Mutations in a minibinder against Microplitis mediator apolipoprotein D-like protein

Target sequence: MLRKLIILSFIAGAIGLASESDKCPVIKQRLWNLDRVIAGKWYEYKRSSNNWAGADKCTGFQYKRIGSGEFSVICDGISTIDNGVVRTVGKLTYKDPRNLTVTYFVPVVGVVKESYVILETDYDNYAISWSCVQQGSRHISYYWYITREPQPCMDIDRIAQRVIQEYGLQPESMSKVDQDNCPYN

Starting binder sequence: QSEQSKRLKARAKQKLAPVLEQIKKSSGDERKKLESLAADAIALINSPAPTVRAFQKLFVLARKAKKLQ

Predicted starting complex, target first:
């Protein structure tokens, strides 16, 4: 009797069936020093594979404080579809600095809002971000690994895997962003 | 978020139709590549909670299709 329950629990956990029946996880979000986070430039190292963007390579982010709880955002990248620059401008806002909202002004499509949580950062090398969207009885997690260097020396994947596991979150397949030979570094 | 997603998906579908028609005017390996990229964009837009970056792909495909004219 006990062996059957243990086996079923391992099978459900191994294939993620429990996460498909669950709401977005509630985590004890940390408070980060956002002025330190937004300083300088970040490069997108990896993003969730199902969250592929039109800017396929050289994606980077720059922020400037423009008010209390308010920052401007510039997201630049190069699309491999036409090898052209894709620049998207927006605004980062929050009521609670643990739950960030970015409002982007996307050409053709219009205004798009996204929510982000910073799971972990050391300020000087990496940040691991998470977003969760509830859809009926299921939820979808998205991750971003961003770095201060376009070619980081640290094992970012191992750090991110540890961070995600420590929060009890489900990992997602990640796609590497090509940061080689970028024209605006 | 759900209402934003529905609005953005409807807008994207409206804008995608002329892009697909322009792609059909190309041929050979270029057409196959562009049709594959359009299929990828459709899948990303139709995902449960597409991020802003998924919608940027439609913008770039529309920009590319204009150059085929």
């Amino acid at each position: 009797m006990l062996r059957k329950l243990i086996i079923l629990s391992f099978i459900a956990g191994a294939i993620g069936l429990a996460s498909e029946s669950d709401k977005c996880p509630v985590i004890k979000q940390r408070l980060w020093n956002l002025d330190r986070v937004i300083a300088g430039k970040w490069y997108e190292y990896k993003r969730s594979s199902n969250n592929w963007a039109g800017a396929d390579k050289c994606t980077g982010f720059q922020y400037k404080r423009i008010g209390s709880g308010e920052f401007s955002v510039i997201c630049d990248g190069i699309s491999t579809i036409d090898n052209g620059v894709v620049r998207t401008v927006g605004k980062l806002t929050y009521k609670d600095p643990r739950n960030l909202t970015v409002t982007y002004f996307v050409p053709v499509v219009g205004v798009v809002k996204e929510s982000y949580v910073i799971l972990e950062t050391d300020y000087d090398n990496y940040a691991i971000s998470w977003s969760c969207v509830q859809q009926g009885s299921r939820h979808i997690s998205y991750y971003w690994y961003i770095t201060r260097e376009p070619q980081p020396c640290m094992d970012i994947d191992r750090i991110a895997q540890r961070v995600i596991q420590e929060y009890g979150l489900q990992p997602e397949s990640m796609s590497k962003v090509d940061q080689d030979n970028c024209p605006y570094n | 978020q759900s209402e934003q997603s529905k609005r953005l998906k409807a807008r994207a579908k409206q804008k995608l139709a002329p892009v697909l028609e322009q792609i059909k005017k190309s041929s050979g390996d270029e057409r196959k590549k562009l049709e594959s990229l359009a299929a990828d964009a459709i899948a990303l837009i139709n995902s449960p909670a597409p991020t802003v970056r998924a919608f940027q792909k439609l913008f770039v495909l529309a920009r590319k299709a204009k150059k085929l004219q």

All structures and binding outcomes here were predicted by computation, and none was measured.

Trial 1 made V52→L + R53→I in the binder's third helix. The predicted call: no real difference. L52 kept valine's packing on target Y104 and its backbone hydrogen bond to E114, but lost V112. Position 53 traded target F61 for R47. The starting sequence remained the working design.

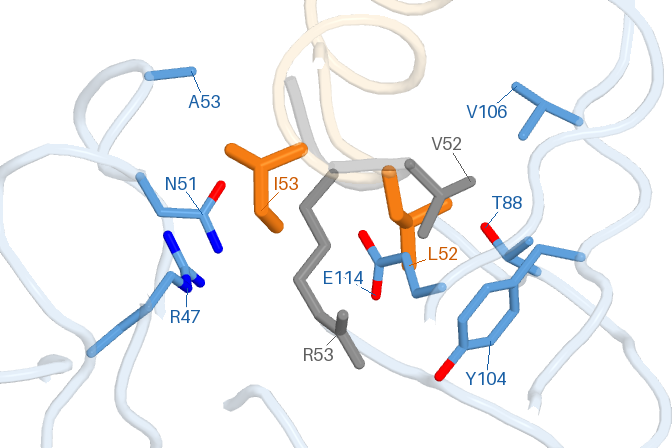
V52→L + R53→I near target R47, Y104 and E114, with old side chains gray, new ones orange and target residues blue. Throughout, dashed lines are the polar contacts of just the one model drawn; the description keeps to bonds found in a majority of the models.

In trial 2, with P48→Y + F55→W + R63→K in place, the target was predicted to be engaged far worse than by the working design. P48 had packed on target Q135 and I140, F55 on V109, and R63 had formed a salt bridge with D82 and a hydrogen bond to the V85 backbone. The variant had no reliable pose, so the cause was unclear, and it was dropped.

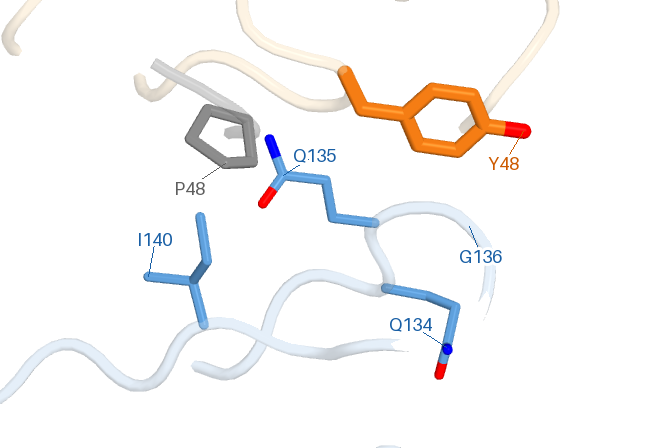
P48→Y beside target Q135 and I140.

In trial 3, the predicted grip of the Q4→M + K15→R variant neither tightened nor loosened appreciably. In the first helix, methionine gave up Q4's hydrogen bond to the target K113 backbone, while R15 lay against V108 as lysine had. Both long side chains offer a hydrocarbon stretch for such packing. Neither mutation was kept.

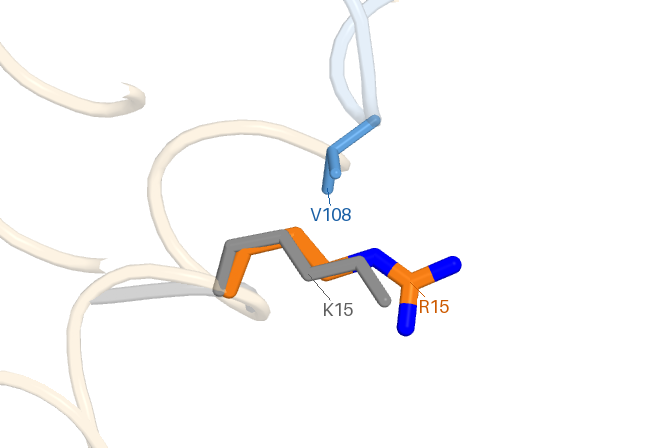
K15→R beside target V108.

With R7→P + A49→V + K64→R in place, the trial 4 binder was predicted to underperform the working design and was set aside. R7 had only grazed target V111, A49 had packed on V133 and bonded to Y142 through its backbone, and K64 had rested on I81. The variant could not be placed with confidence. Proline may have disrupted the first helix, but it was not tested alone.

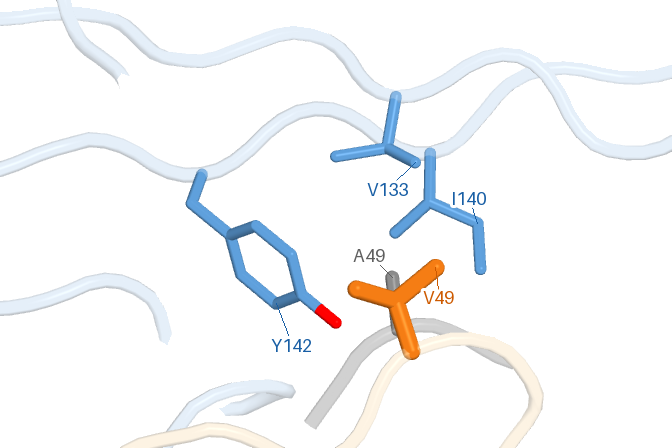
A49→V near target V133, I140 and Y142.

Trial 5 made V52→W + R63→V. The predicted call: far worse, and the pair was discarded. No dependable pose emerged. Tryptophan may have been too large for valine's place among target Y104, V112 and E114, and valine at 63 could not reproduce arginine's salt bridge with target D82.

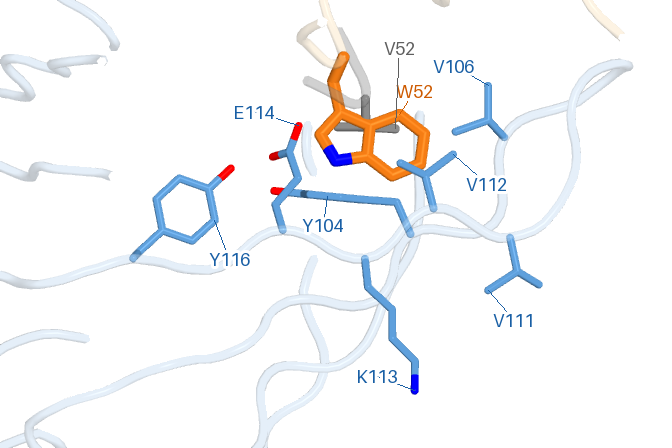
V52→W, laid onto the earlier design's pose, among target Y104, V112 and E114.

In trial 6, with L44→M + P48→E + P50→Y in place, the target was engaged about as well as by the working design, according to the prediction. M44, in the second helix, covered target W52 as leucine had. In the following loop, E48 kept target Q135 but lost I140, and Y50 found no steady partner where proline had brushed Y142. The working design stayed unchanged.

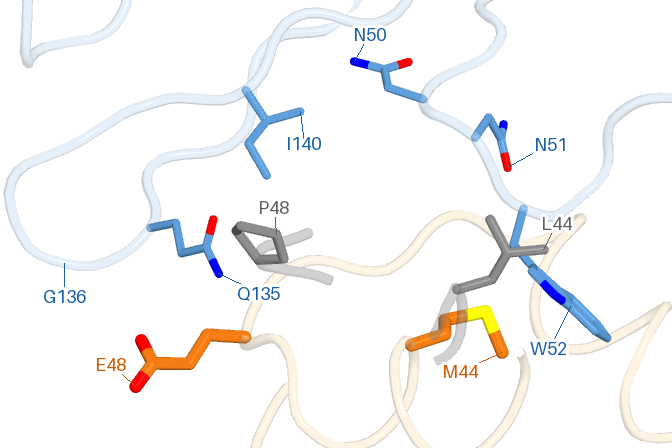
L44→M + P48→E near target W52, Q135 and I140.

In trial 7, the modelled grip of the L8→N + F55→Y + A62→V variant tightened. N8 kept leucine's contact with target V109, gave up V112 and added a hydrogen bond to the V111 backbone. Y55 reached V112 as well as V109, and V62 packed on V108, where alanine had made no lasting contact. Covering these valines while pairing with their backbone plausibly helped, though the credit could not be divided. This became the working design.

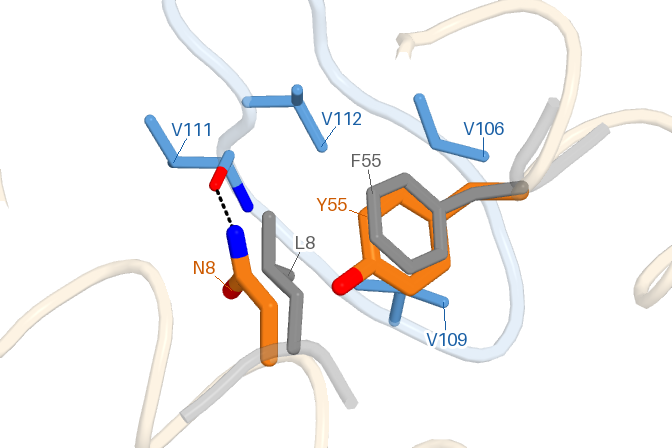
L8→N + F55→Y against target V109, V111 and V112.

With Q4→E + L61→A in place, the trial 8 binder was expected to underperform the working design and was not kept. Q4 had been bonded to the target V111 backbone, whereas E4 moved to K113, packing on it and bonding to its backbone. Neither leucine nor alanine at 61 touched the target steadily. Losing glutamine's hydrogen-bond donor may have mattered, as may losing leucine's bulk within the binder.

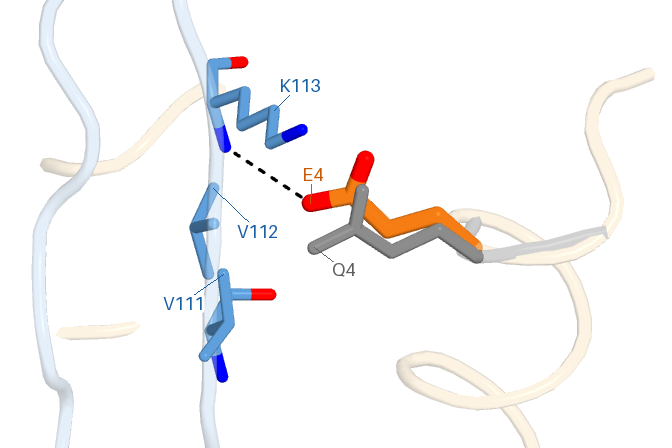
Q4→E near target V111 and K113.

Trial 9 made Y55→W + F59→Y. The predicted call: better, and both were carried forward. The partners stayed the same, target V109 and V112 for W55, and P107 and V108 for Y59, so larger rings may simply have covered this hydrophobic patch more fully. Elsewhere, binder R53 gained a salt bridge with target D56, and L61 packed on I81 while L37 left it. W55's presence here suggested that it had not caused the trial 2 result by itself.

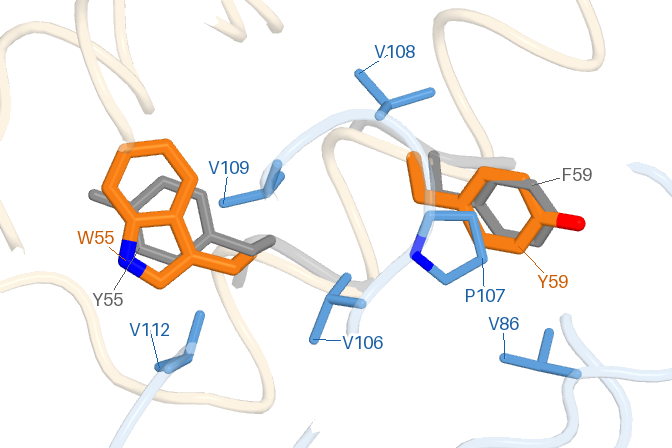
Y55→W + F59→Y over target P107, V108, V109 and V112.

In trial 10, with V60→T + Q69→M in place, the target was predicted to be engaged better than by the working design. V60 had packed on target S79 and I81. Threonine, similar in shape but carrying a hydroxyl, hydrogen-bonded to S79 and packed on S79 and V86. Position 69 had no stable contact before or after, making T60 the likelier contributor. Both joined the working design.

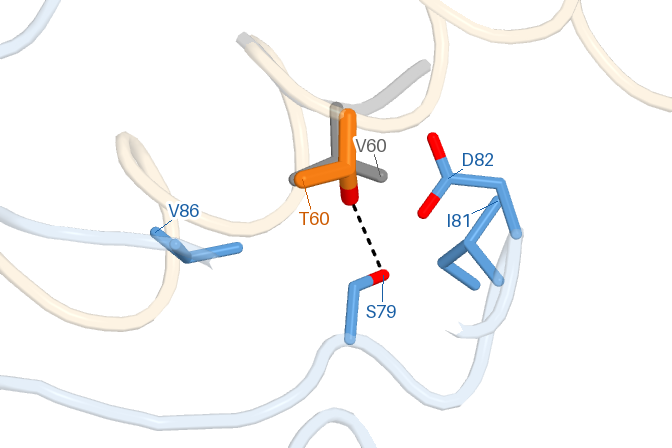
V60→T near target S79, I81 and V86.

In trial 11, the computed grip of the R53→I + W55→F + Q56→Y variant loosened sharply, and it was dropped. I53 still packed on target R47 but lost arginine's salt bridges with E44 and D56. F55 kept V109 and V112, while Y56 packed on V86 and T88 without glutamine's hydrogen bond to T88. The lost polar contacts were a plausible cause. Isoleucine had been tolerated in trial 1, but R53 had not yet formed those bridges.

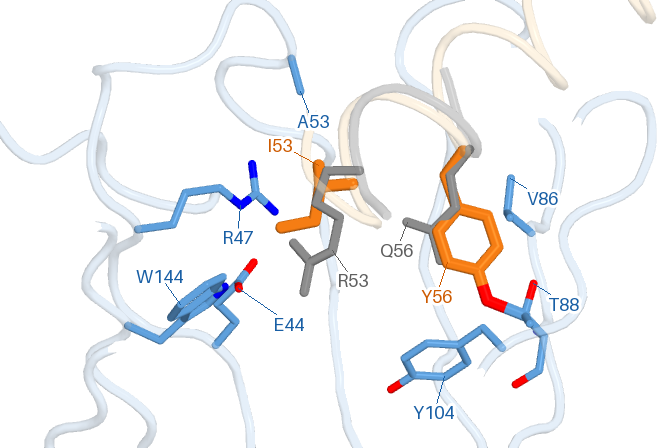
R53→I + Q56→Y near target E44, R47, V86 and T88.

With A12→V + K25→R in place, the trial 12 binder was predicted to underperform the working design and was rejected. A12 had skimmed target V108, whereas V12 packed on V109. Position 25 stayed clear of the target. Binder V52 lost target V112, and R53 lost R47 and its bridge to D56, so the added bulk may have shifted the binder.

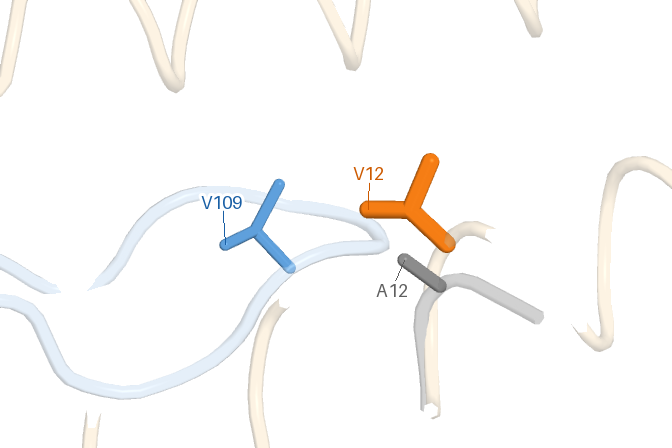
A12→V beside target V109.

Trial 13 made Q56→M + L61→A. The predicted call: far worse, so neither was kept. M56 packed on target V86, T88 and V106 but lacked glutamine's hydrogen bond to T88, and A61 scarcely reached I81, which leucine had covered. Binder R53 also lost its bridge to target E44. As in trial 11, packing at 56 did not appear to replace the polar contact.

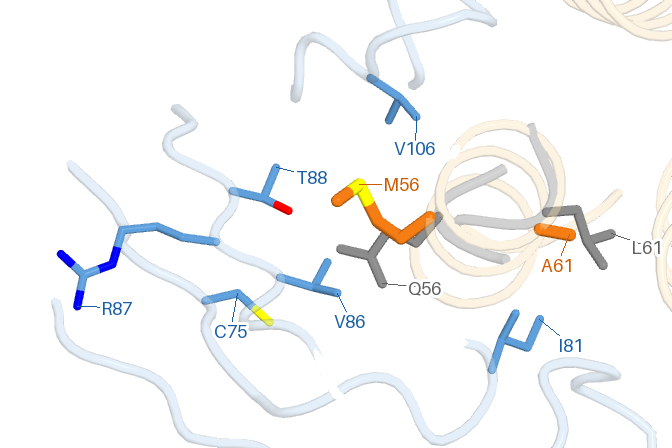
Q56→M + L61→A near target I81, V86, T88 and V106.

In trial 14, with Q4→E + A12→V + P18→E in place, predicted engagement of the target was far worse than with the working design. E4 touched target V111 without glutamine's hydrogen bond to its backbone, V12 again pressed on V109, and position 18 remained away from the interface. As in trial 12, binder R53 lost target R47 and D56. The variant was discarded.

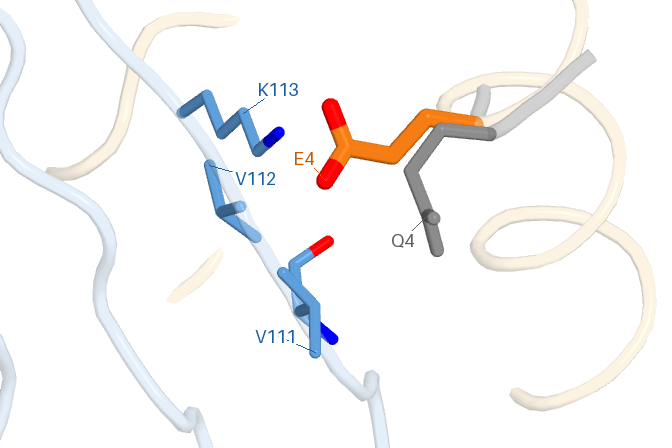
Q4→E next to target V111, V112 and K113.

In trial 15, the modelled grip of the Q4→E + L61→A variant, now built on the newer working design, loosened greatly. E4 packed on target K113 and lost the bond to V111. A61 still touched I81, but binder R53 lost its contacts with target E44 and R47. The result echoed trial 8 without separating the two mutations, and neither was kept.

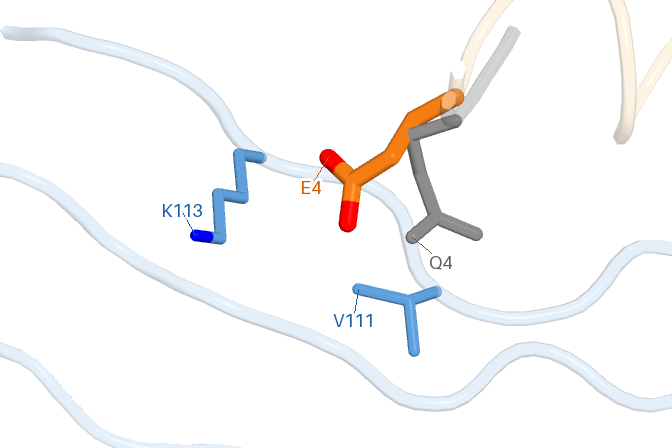
Q4→E near target V111 and K113.

With V52→A + A54→V + K64→H in place, the trial 16 binder was predicted to underperform the working design by a wide margin and was dropped. A52 kept its backbone bond to target E114 but no longer packed against that residue. V54 only grazed target N51, W52 and A53, where alanine had sat against W52. H64 kept packing on target I81 and D82 but lost lysine's hydrogen bond to the I81 backbone. Any of these could have contributed.

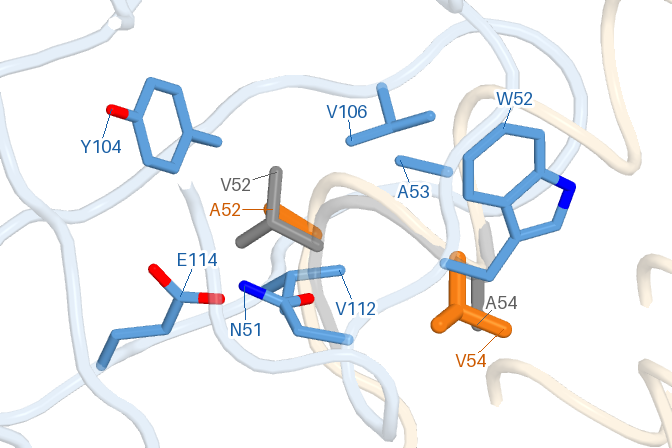
V52→A + A54→V near target W52, Y104, V112 and E114.

The best design overall came from trial 10. It differed from the start by L8→N + F55→W + F59→Y + V60→T + A62→V + Q69→M, had a confidently modelled interface and was predicted to bind far better.

Final binder sequence: QSEQSKRNKARAKQKLAPVLEQIKKSSGDERKKLESLAADAIALINSPAPTVRAWQKLYTLVRKAKKLM

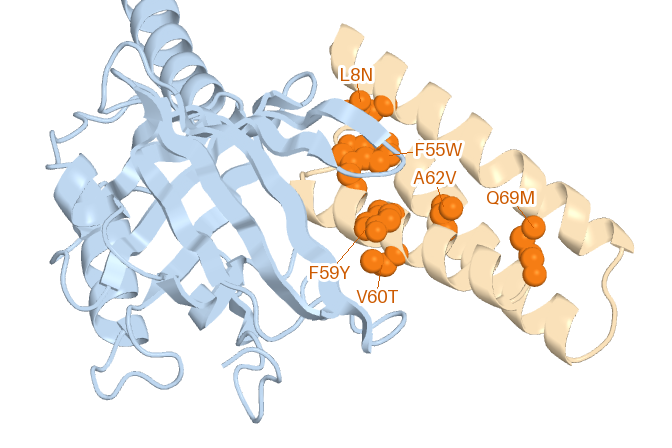
The whole final complex, with the target pale blue, the binder pale orange and side chains that differ from the start as orange spheres.

The predictions favored a binder whose third helix carried most of the interface. The target's hydrophobic stretch from P107 to V112 suited large aromatics at binder 55 and 59 and valine at 62. Binder 52 suited a medium aliphatic side chain against target Y104, while binder A54 and L44 covered target W52 and binder L61 covered I81. Around this packing, the favored side chains were polar: amides at 4 and 8 for the target V111 backbone, arginine at 53 for E44 and D56, glutamine at 56 for T88, threonine at 60 for S79, arginine at 63 for D82 and lysine at 64 for the I81 backbone.

The predictions disfavored variants with glutamate at 4, proline at 7, valine at 12 or 54, tryptophan or alanine at 52, alanine at 61, or replacements for Q56, R63 or K64. Each was tried only alongside other mutations, so these cautions remained inferences.